Shaping a minibinder against a type I restriction enzyme R protein domain

The target is a Type I restriction enzyme R protein N-terminal domain-containing protein from the Terrabacteria group: MATKSYFRYWDLLVENSDGKPILIVEVKGKTNTSSEWASKLRRNILAHDSLPKTPYFLIVFPDKFYLWTDSKVGQNDREVKAGEPNYIVDAFPILKPYLTKAEVTVDHLTGQSLELIVASWLGGLIHSDQPSEDLDKSQSWLIDSGLYADLVGGKIEYEAVA

The starting design is a minibinder of 66 residues: NRRRLRRLLRRMKRRIKRGFKEFRRRYPGEPYPFELMIIAFLLVEKLLFEVEEEEEEDDDDDDEEV

Co-folded model of the target and the binder:
Amino acid sequence: MATKSYFRYWDLLVENSDGKPILIVEVKGKTNTSSEWASKLRRNILAHDSLPKTPYFLIVFPDKFYLWTDSKVGQNDREVKAGEPNYIVDAFPILKPYLTKAEVTVDHLTGQSLELIVASWLGGLIHSDQPSEDLDKSQSWLIDSGLYADLVGGKIEYEAVA
Amino acid sequence: NRRRLRRLLRRMKRRIKRGFKEFRRRYPGEPYPFELMIIAFLLVEKLLFEVEEEEEEDDDDDDEEV
Repeated sequence: MATKSYFRYWDLLVENSDGKPILIVEVKGKTNTSSEWASKLRRNILAHDSLPKTPYFLIVFPDKFYLWTDSKVGQNDREVKAGEPNYIVDAFPILKPYLTKAEVTVDHLTGQSLELIVASWLGGLIHSDQPSEDLDKSQSWLIDSGLYADLVGGKIEYEAVA
Repeated sequence: NRRRLRRLLRRMKRRIKRGFKEFRRRYPGEPYPFELMIIAFLLVEKLLFEVEEEEEEDDDDDDEEV
């Protein structure tokens, strides 16, 4: 069996309740990444792809999430470049309910399974039936970044139109 | 046998994934029990990983191999 190059990005595009793109999510099955590696990956995605401009960019690995935010208060439209992530977050608290119930470890996750978990997690945030604005402390970055408020009432597009 | 199981697991994986897309399309905003489907998908992937062994036999280097 020949080595298959999976250069296709697993792109989730999230739109807010007004239908405007707000978040691009890239999901990879690689672990033990660095913020430098993640920043390089983001830069490559933004350089080779005509993705919509979004104020948030999330790269998900099985062990860490990396979030870049554009300031919504300033003119940061052209500053979406290779920069340091604004948040680096342990993935495990988000993944744990799924991993525990399936009795799998992070090592068993593929990009496909990780994407499904992420879509389920984002769907829970989007559908606004979460009456508690008291997110767990492990998820405070969603509030601090402004992403949580923008997700509510939105929707996920599983195949971003390039 | 393992080849048959692998084909079955790959088919199950595709059907689960298609089910997610169909539910999302039909019921936007509805919280379907995604957790159960995700758990099933994870289990199928774990079983596929164990059946395929395409990576190699790295576990053959365990020092405690009897």

The site runs along the target's helices and loops from Y98 to H127, beside a stretch of strand around I156 and Y158. The binder has two helices and an acidic tail. Each variant is made from the running best and compared with it, and mutations always refer to the binder. All structures and binding effects here are computed, and would take experiments to confirm.

The starting design has no reliable modelled position on the target, so its E30, in a loop, and F41, in the second helix, have no contacts to assign. Are E30S and F41Y bad news for binding? No, the predicted news is neutral. Removing a charge and adding a hydroxyl to the ring leave the binder unplaced, and the starting design remains the running best.

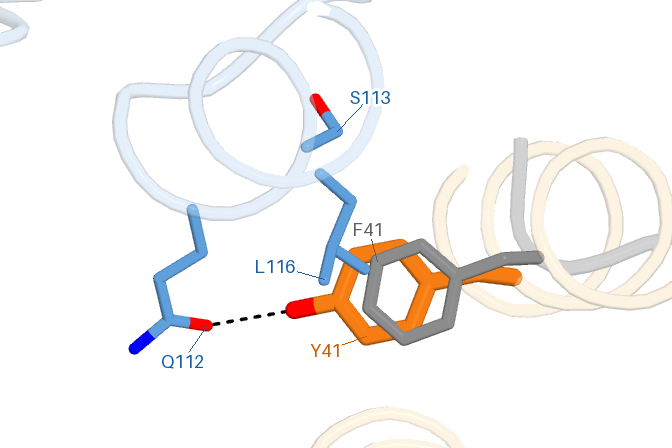
F41Y is shown with target Q112, S113 and L116, with the old side chain gray, the new one orange and the target's residues blue. Throughout, dashed lines are the polar contacts of just the one model drawn; the description keeps to bonds found in a majority of the models.

Binder F34 and L43, both in the second helix, likewise lack defined partners. What is the net effect of F34Y and L43R? Essentially none is predicted, and neither is kept. R43 hydrogen-bonds to the backbone of target K101 and rests on target A102, while Y34 finds no consistent partner.

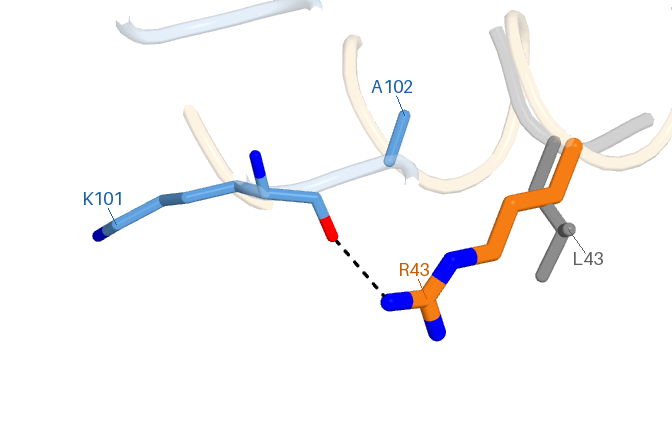
L43R is shown with target K101 and A102.

I38V shortens a side chain in the same unplaced helix, and L43I moves the branch point of another. Do they compromise binding? They don't; they strengthen predicted binding, and this variant becomes the running best. The binder now settles with V38 against target Y98, L116 and I117, and I43 against target A102. These shapes may fit the hydrophobic patch more comfortably, though neither mutation is tested alone.

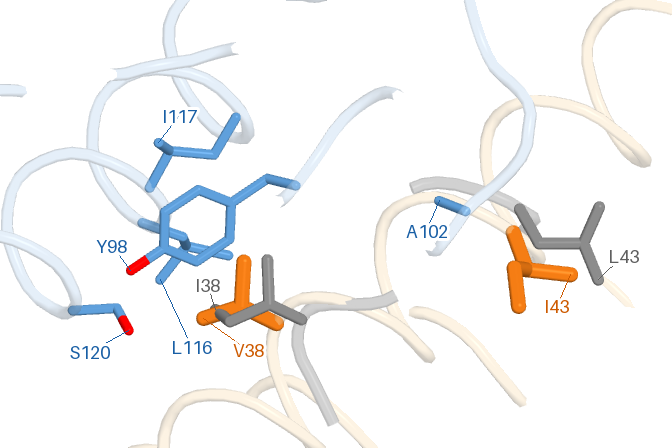
I38V and L43I are shown with target Y98, A102, L116, I117 and S120.

In the second helix, I39 touches target Y98, K101 and A102, and F49 lies against target H108. Would swapping in I39D and F49K improve the design? No, the prediction is a setback, and both are dropped. The binder no longer has a dependable placement, probably because charged groups substitute poorly for nonpolar packing at one or both positions.

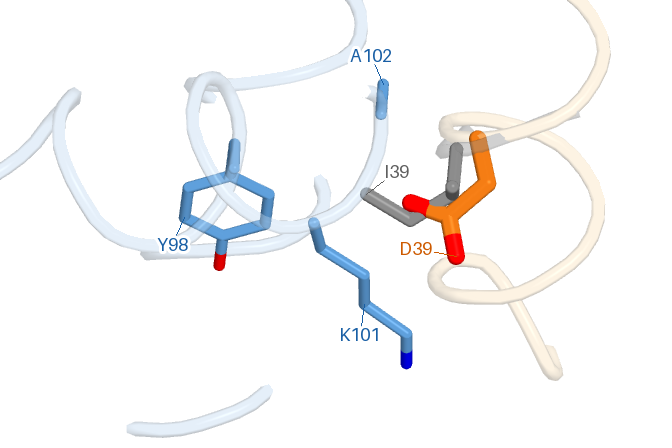
I39D is shown with target Y98, K101 and A102.

K17, in the binder's first helix, touches target Q112. E35, in the second, leans on target Y98 and forms a salt bridge with target K101. Do K17Y and E35K improve binding, or are they a liability? They improve predicted binding and join the running best. Y17 keeps target Q112, adds L116 and hydrogen-bonds to E115, while binder K35 keeps target Y98 without the salt bridge.

Elsewhere, binder F20 gains target A119 and binder K21 pairs with target E115, but binder F34 leaves target A119 and S120, and binder I39 leaves target Y98. Tyrosine's combination of ring and hydroxyl plausibly helps, though the credit cannot be divided.

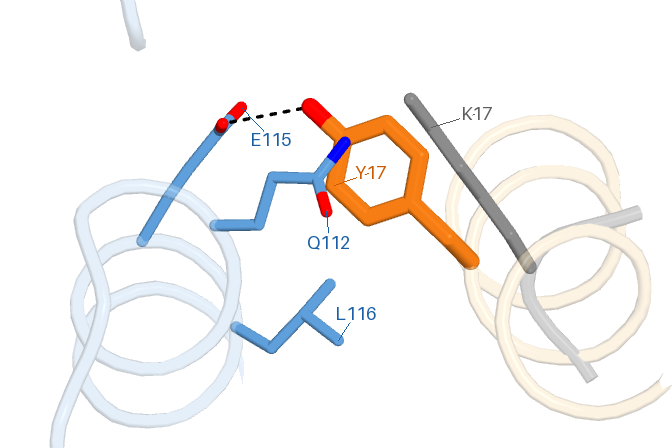
K17Y is shown with target Q112, E115 and L116.

In the second helix, I43 touches target A102, while E45 rests on target T110 and hydrogen-bonds to both T110 and S113. Are I43Y and E45Y bad news for binding? Yes, predicted binding suffers badly, and the running best stands. The variant cannot be placed reliably. The bulky rings may crowd the interface, and losing a carboxylate suited to the target's hydroxyls may also be costly.

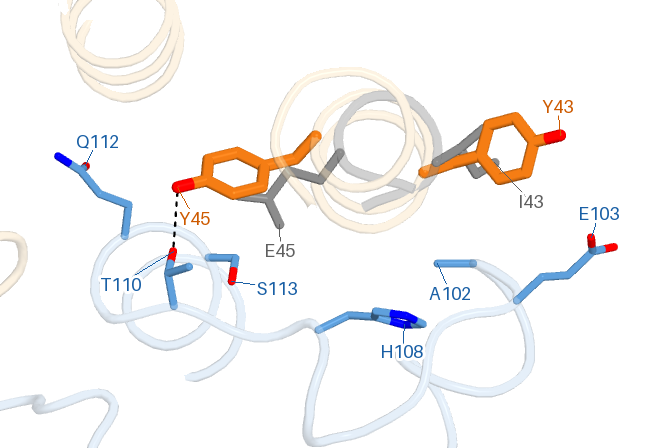
E45Y and I43Y are shown with target A102, E103, H108, T110, Q112 and S113.

In the first helix, F20 touches target L116, A119 and Y158, and R24 hydrogen-bonds to the backbone of target A119 and lies along Y158. What is the net effect of F20L and R24L? It is a net gain in predicted binding, and both carry forward. L20 touches only target L116, while L24 meets target I156 and Y158.

Binder F34 regains target A119 and S120, and the backbone of binder P28 hydrogen-bonds to target H127, although binder K21 loses its bridge to target E115. The smaller residue at 20 may make room for F34, while leucine at 24 may suit the hydrophobic strand.

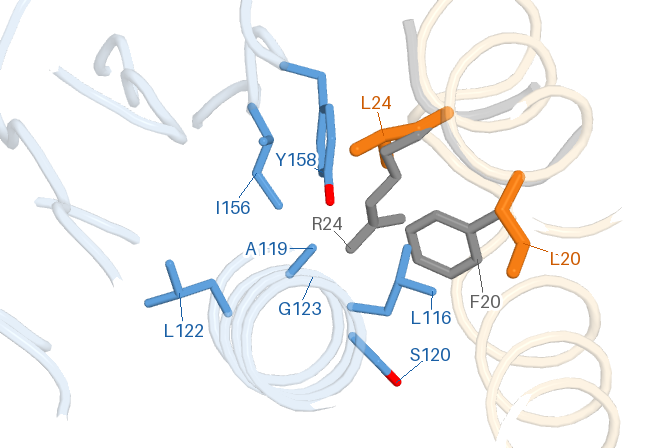
R24L and F20L are shown with target residues including L116, A119, S120, I156 and Y158.

K21, in the first helix, now touches target Y158 and forms a salt bridge with target E159. V66, at the tail's end, has no lasting contact. Do K21R and V66D compromise binding? No, predicted binding is intact, but with no gain the running best stays. R21 keeps target Y158, loses the bridge and approaches the target's positively charged R8, apparently at little cost. D66 remains unengaged.

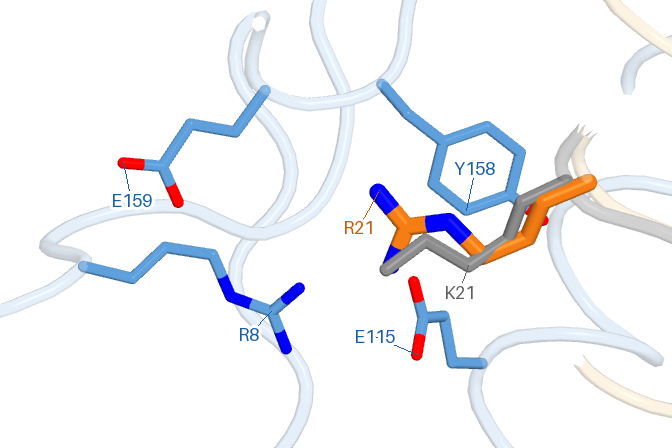
K21R is shown with target R8, E115, Y158 and E159.

The next variant pairs K21R, at the position touching target Y158 and E159, with K35D, replacing the lysine against target Y98. Would this swap improve the design? No, it is a large predicted setback and is discarded. R21 again sits by target Y158 and R8, while D35 leaves target Y98 to hydrogen-bond with S120. Binder P28 trades its bond to target H127 for contact with K155, and binder I39 picks up target Y98. Since K21R is tolerated in the previous variant, suspicion falls on the short aspartate, which lacks lysine's long chain to lay against a ring.

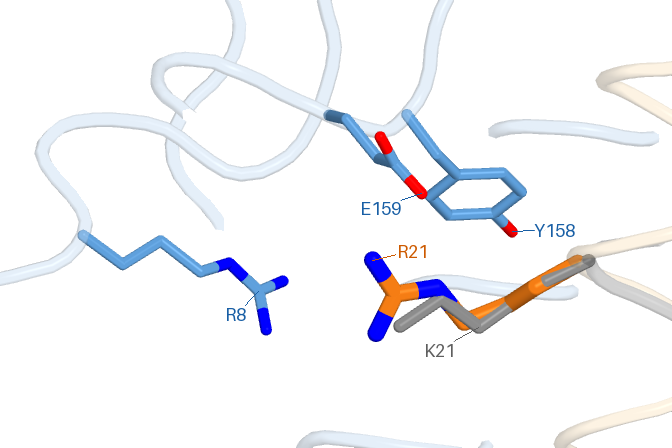
K21R is shown with target R8, Y158 and E159.

P31, at the start of the second helix, rests on target H127, and binder K35 rests on target Y98. Does P31L with K35D improve binding, or is it a liability? It is a predicted liability, so neither is kept. L31 touches target G123 as well as H127, and binder I39 gains target Y98, but D35 again exchanges Y98 for target S120. The repeat suggests that this hydrogen bond does not repay the loss of lysine.

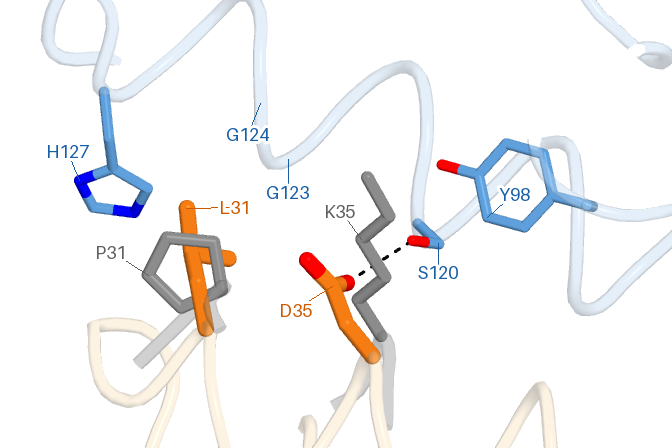
P31L and K35D are shown with target Y98, S120, G123, G124 and H127.

Along the second helix, F34 covers target A119 and S120, and E45 hydrogen-bonds to target T110 and S113. Are F34H and E45H bad news for binding? Yes, modelled binding suffers greatly, and the running best is unchanged. The binder loses its settled position. Histidine is more polar than phenylalanine and lacks glutamate's negative charge, so either replacement could be responsible.

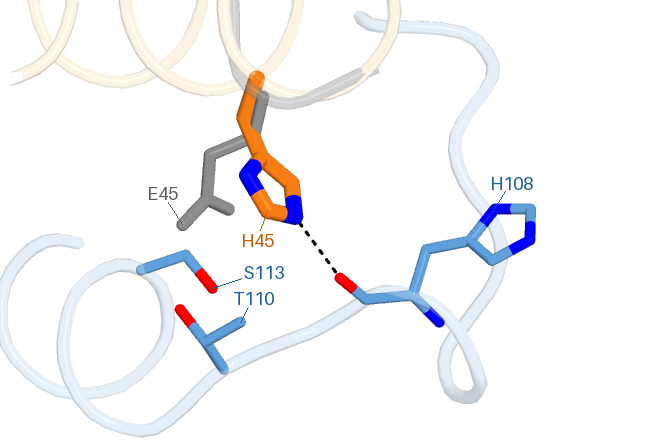
E45H is shown with target H108, T110 and S113.

L20F restores the first-helix ring where leucine touches target L116, and E45Q puts an amide in place of the carboxylate bonded to target T110 and S113. What is the net effect? A large net loss is predicted, and both are left behind. Q45 only grazes target H108 and T110, with the hydrogen bonds gone. F20 adds target A119, which binder F34 loses, and binder L42 leaves target S113. Glutamine is nearly glutamate's size, suggesting that the carboxylate matters, though F20 may share the blame.

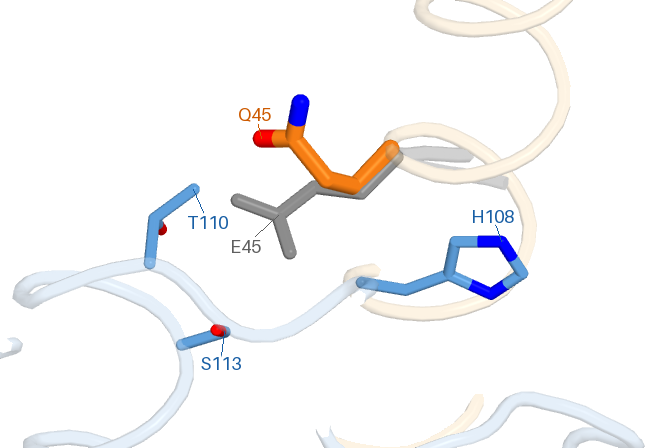
E45Q is shown with target H108, T110 and S113.

Binder L20 lies against target L116, whereas E64, in the tail, has no regular partner. Does L20F with E64R compromise binding? Yes, predicted binding is compromised, and the running best holds. R64 stays free. F20 touches target L116 and A119, while binder F34 loses target A119 and S120, and binder L42 loses target S113. With the tail unengaged, the likelier cause is the larger ring displacing the second helix.

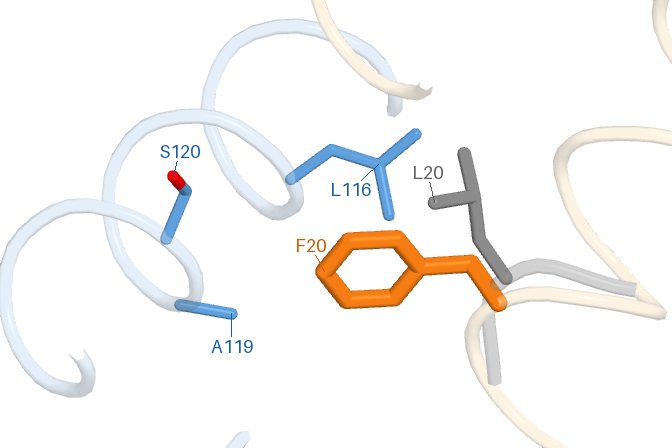
L20F is shown with target L116, A119 and S120.

In the second helix, P31 touches target H127, and F41 spans target Q112, S113 and L116. Would switching to P31S and F41M improve the design? No, the computed result is a setback, and neither carries forward. S31 gives up target H127 for a hydrogen bond to the backbone of G123, and M41 retains only target L116. Thinner packing at either position could explain the loss.

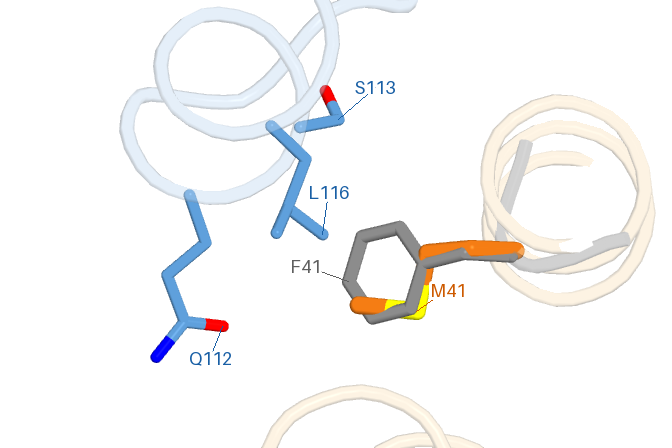
F41M is shown with target Q112, S113 and L116.

In the first helix, R15 makes no persistent contact, and L20 touches target L116. Do R15I and L20F improve binding, or are they a liability? They are a predicted liability and are dropped. I15 finds no partner, while F20 again takes target A119 from binder F34, and binder L42 loses target S113. Binder P28 also swaps its bond to target H127 for contact with K155. The recurring pattern supports leucine as the better fit at 20.

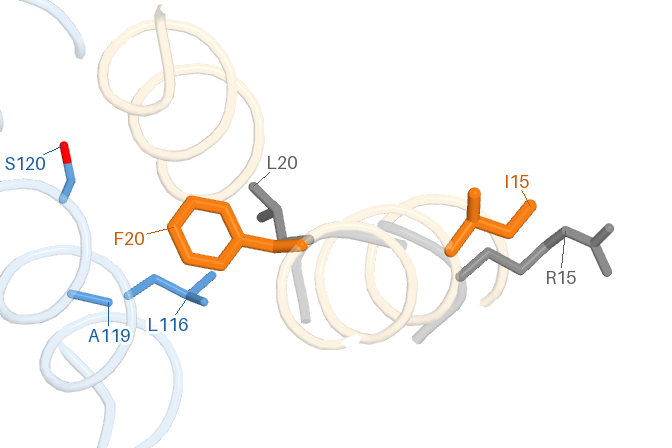
L20F and R15I are shown with target L116, A119 and S120.

Binder K21 meets target Y158 and E159, and binder P31 meets target H127. Are K21R and P31L bad news for binding? No, the prediction is neutral, and the running best stays. R21 keeps target Y158 and bridges to E115 instead of E159, though it lies near target R8. L31 touches target G123, H127 and D129, without evident benefit. Their tolerance together points further to K35D as the source of the earlier losses with each.

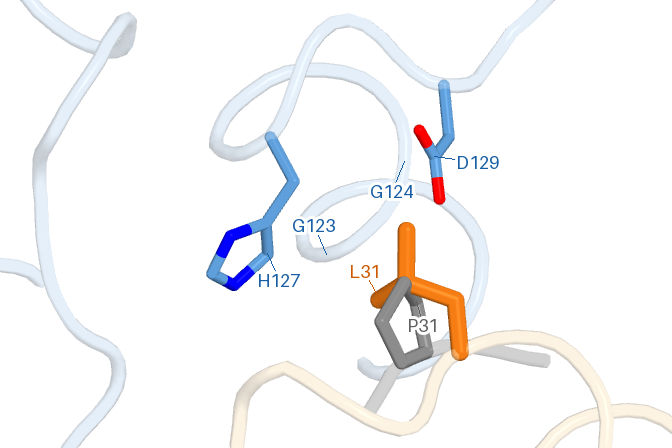
P31L is shown with target G123, G124, H127 and D129.

The overall best carries K17Y, F20L, R24L, E35K, I38V and L43I, has a confidently modelled interface, and is predicted to bind far better than the start: NRRRLRRLLRRMKRRIYRGLKEFLRRYPGEPYPFKLMVIAFLIVEKLLFEVEEEEEEDDDDDDEEV

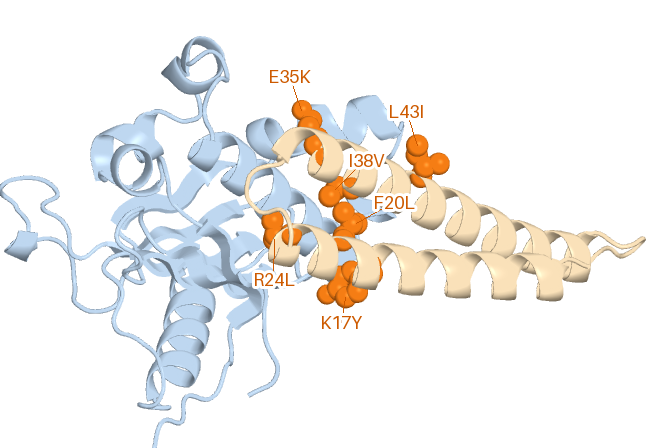
The final complex shows the target in pale blue and the binder in pale orange, with side chains that differ from the start as orange spheres.

Against this target, the predictions favor a closely fitted hydrophobic face. Branched aliphatic residues on the binder, V38, I39, L42 and I43, cover the patch formed by target Y98, A102, L116 and I117. Binder rings flank them, with F34 on target A119 and S120, F41 on target Q112, S113 and L116, and F49 on target H108. From the first helix, the favored set is tyrosine at 17 by target E115 and L116, leucine at 20, and leucine at 24 against target I156 and Y158.

The predictions also favor glutamate at binder position 45, facing target T110 and S113, and lysine at 35, along target Y98. Binder K46 adds a hydrogen bond to the backbone of target E103, though it is never varied. Arginine at binder position 21 and leucine at 31 appear tolerated, and the tail mutations show no benefit.

The binder changes to avoid, on these predictions, are replacing E45, putting aspartate at 35, restoring phenylalanine at 20, and bringing charged or polar groups to 34, 39 or 49. Tyrosine at 43, serine at 31 and methionine at 41 are also suspect. Because the mutations come in pairs, the patterns that recur at 20, 35 and 45 deserve the most weight.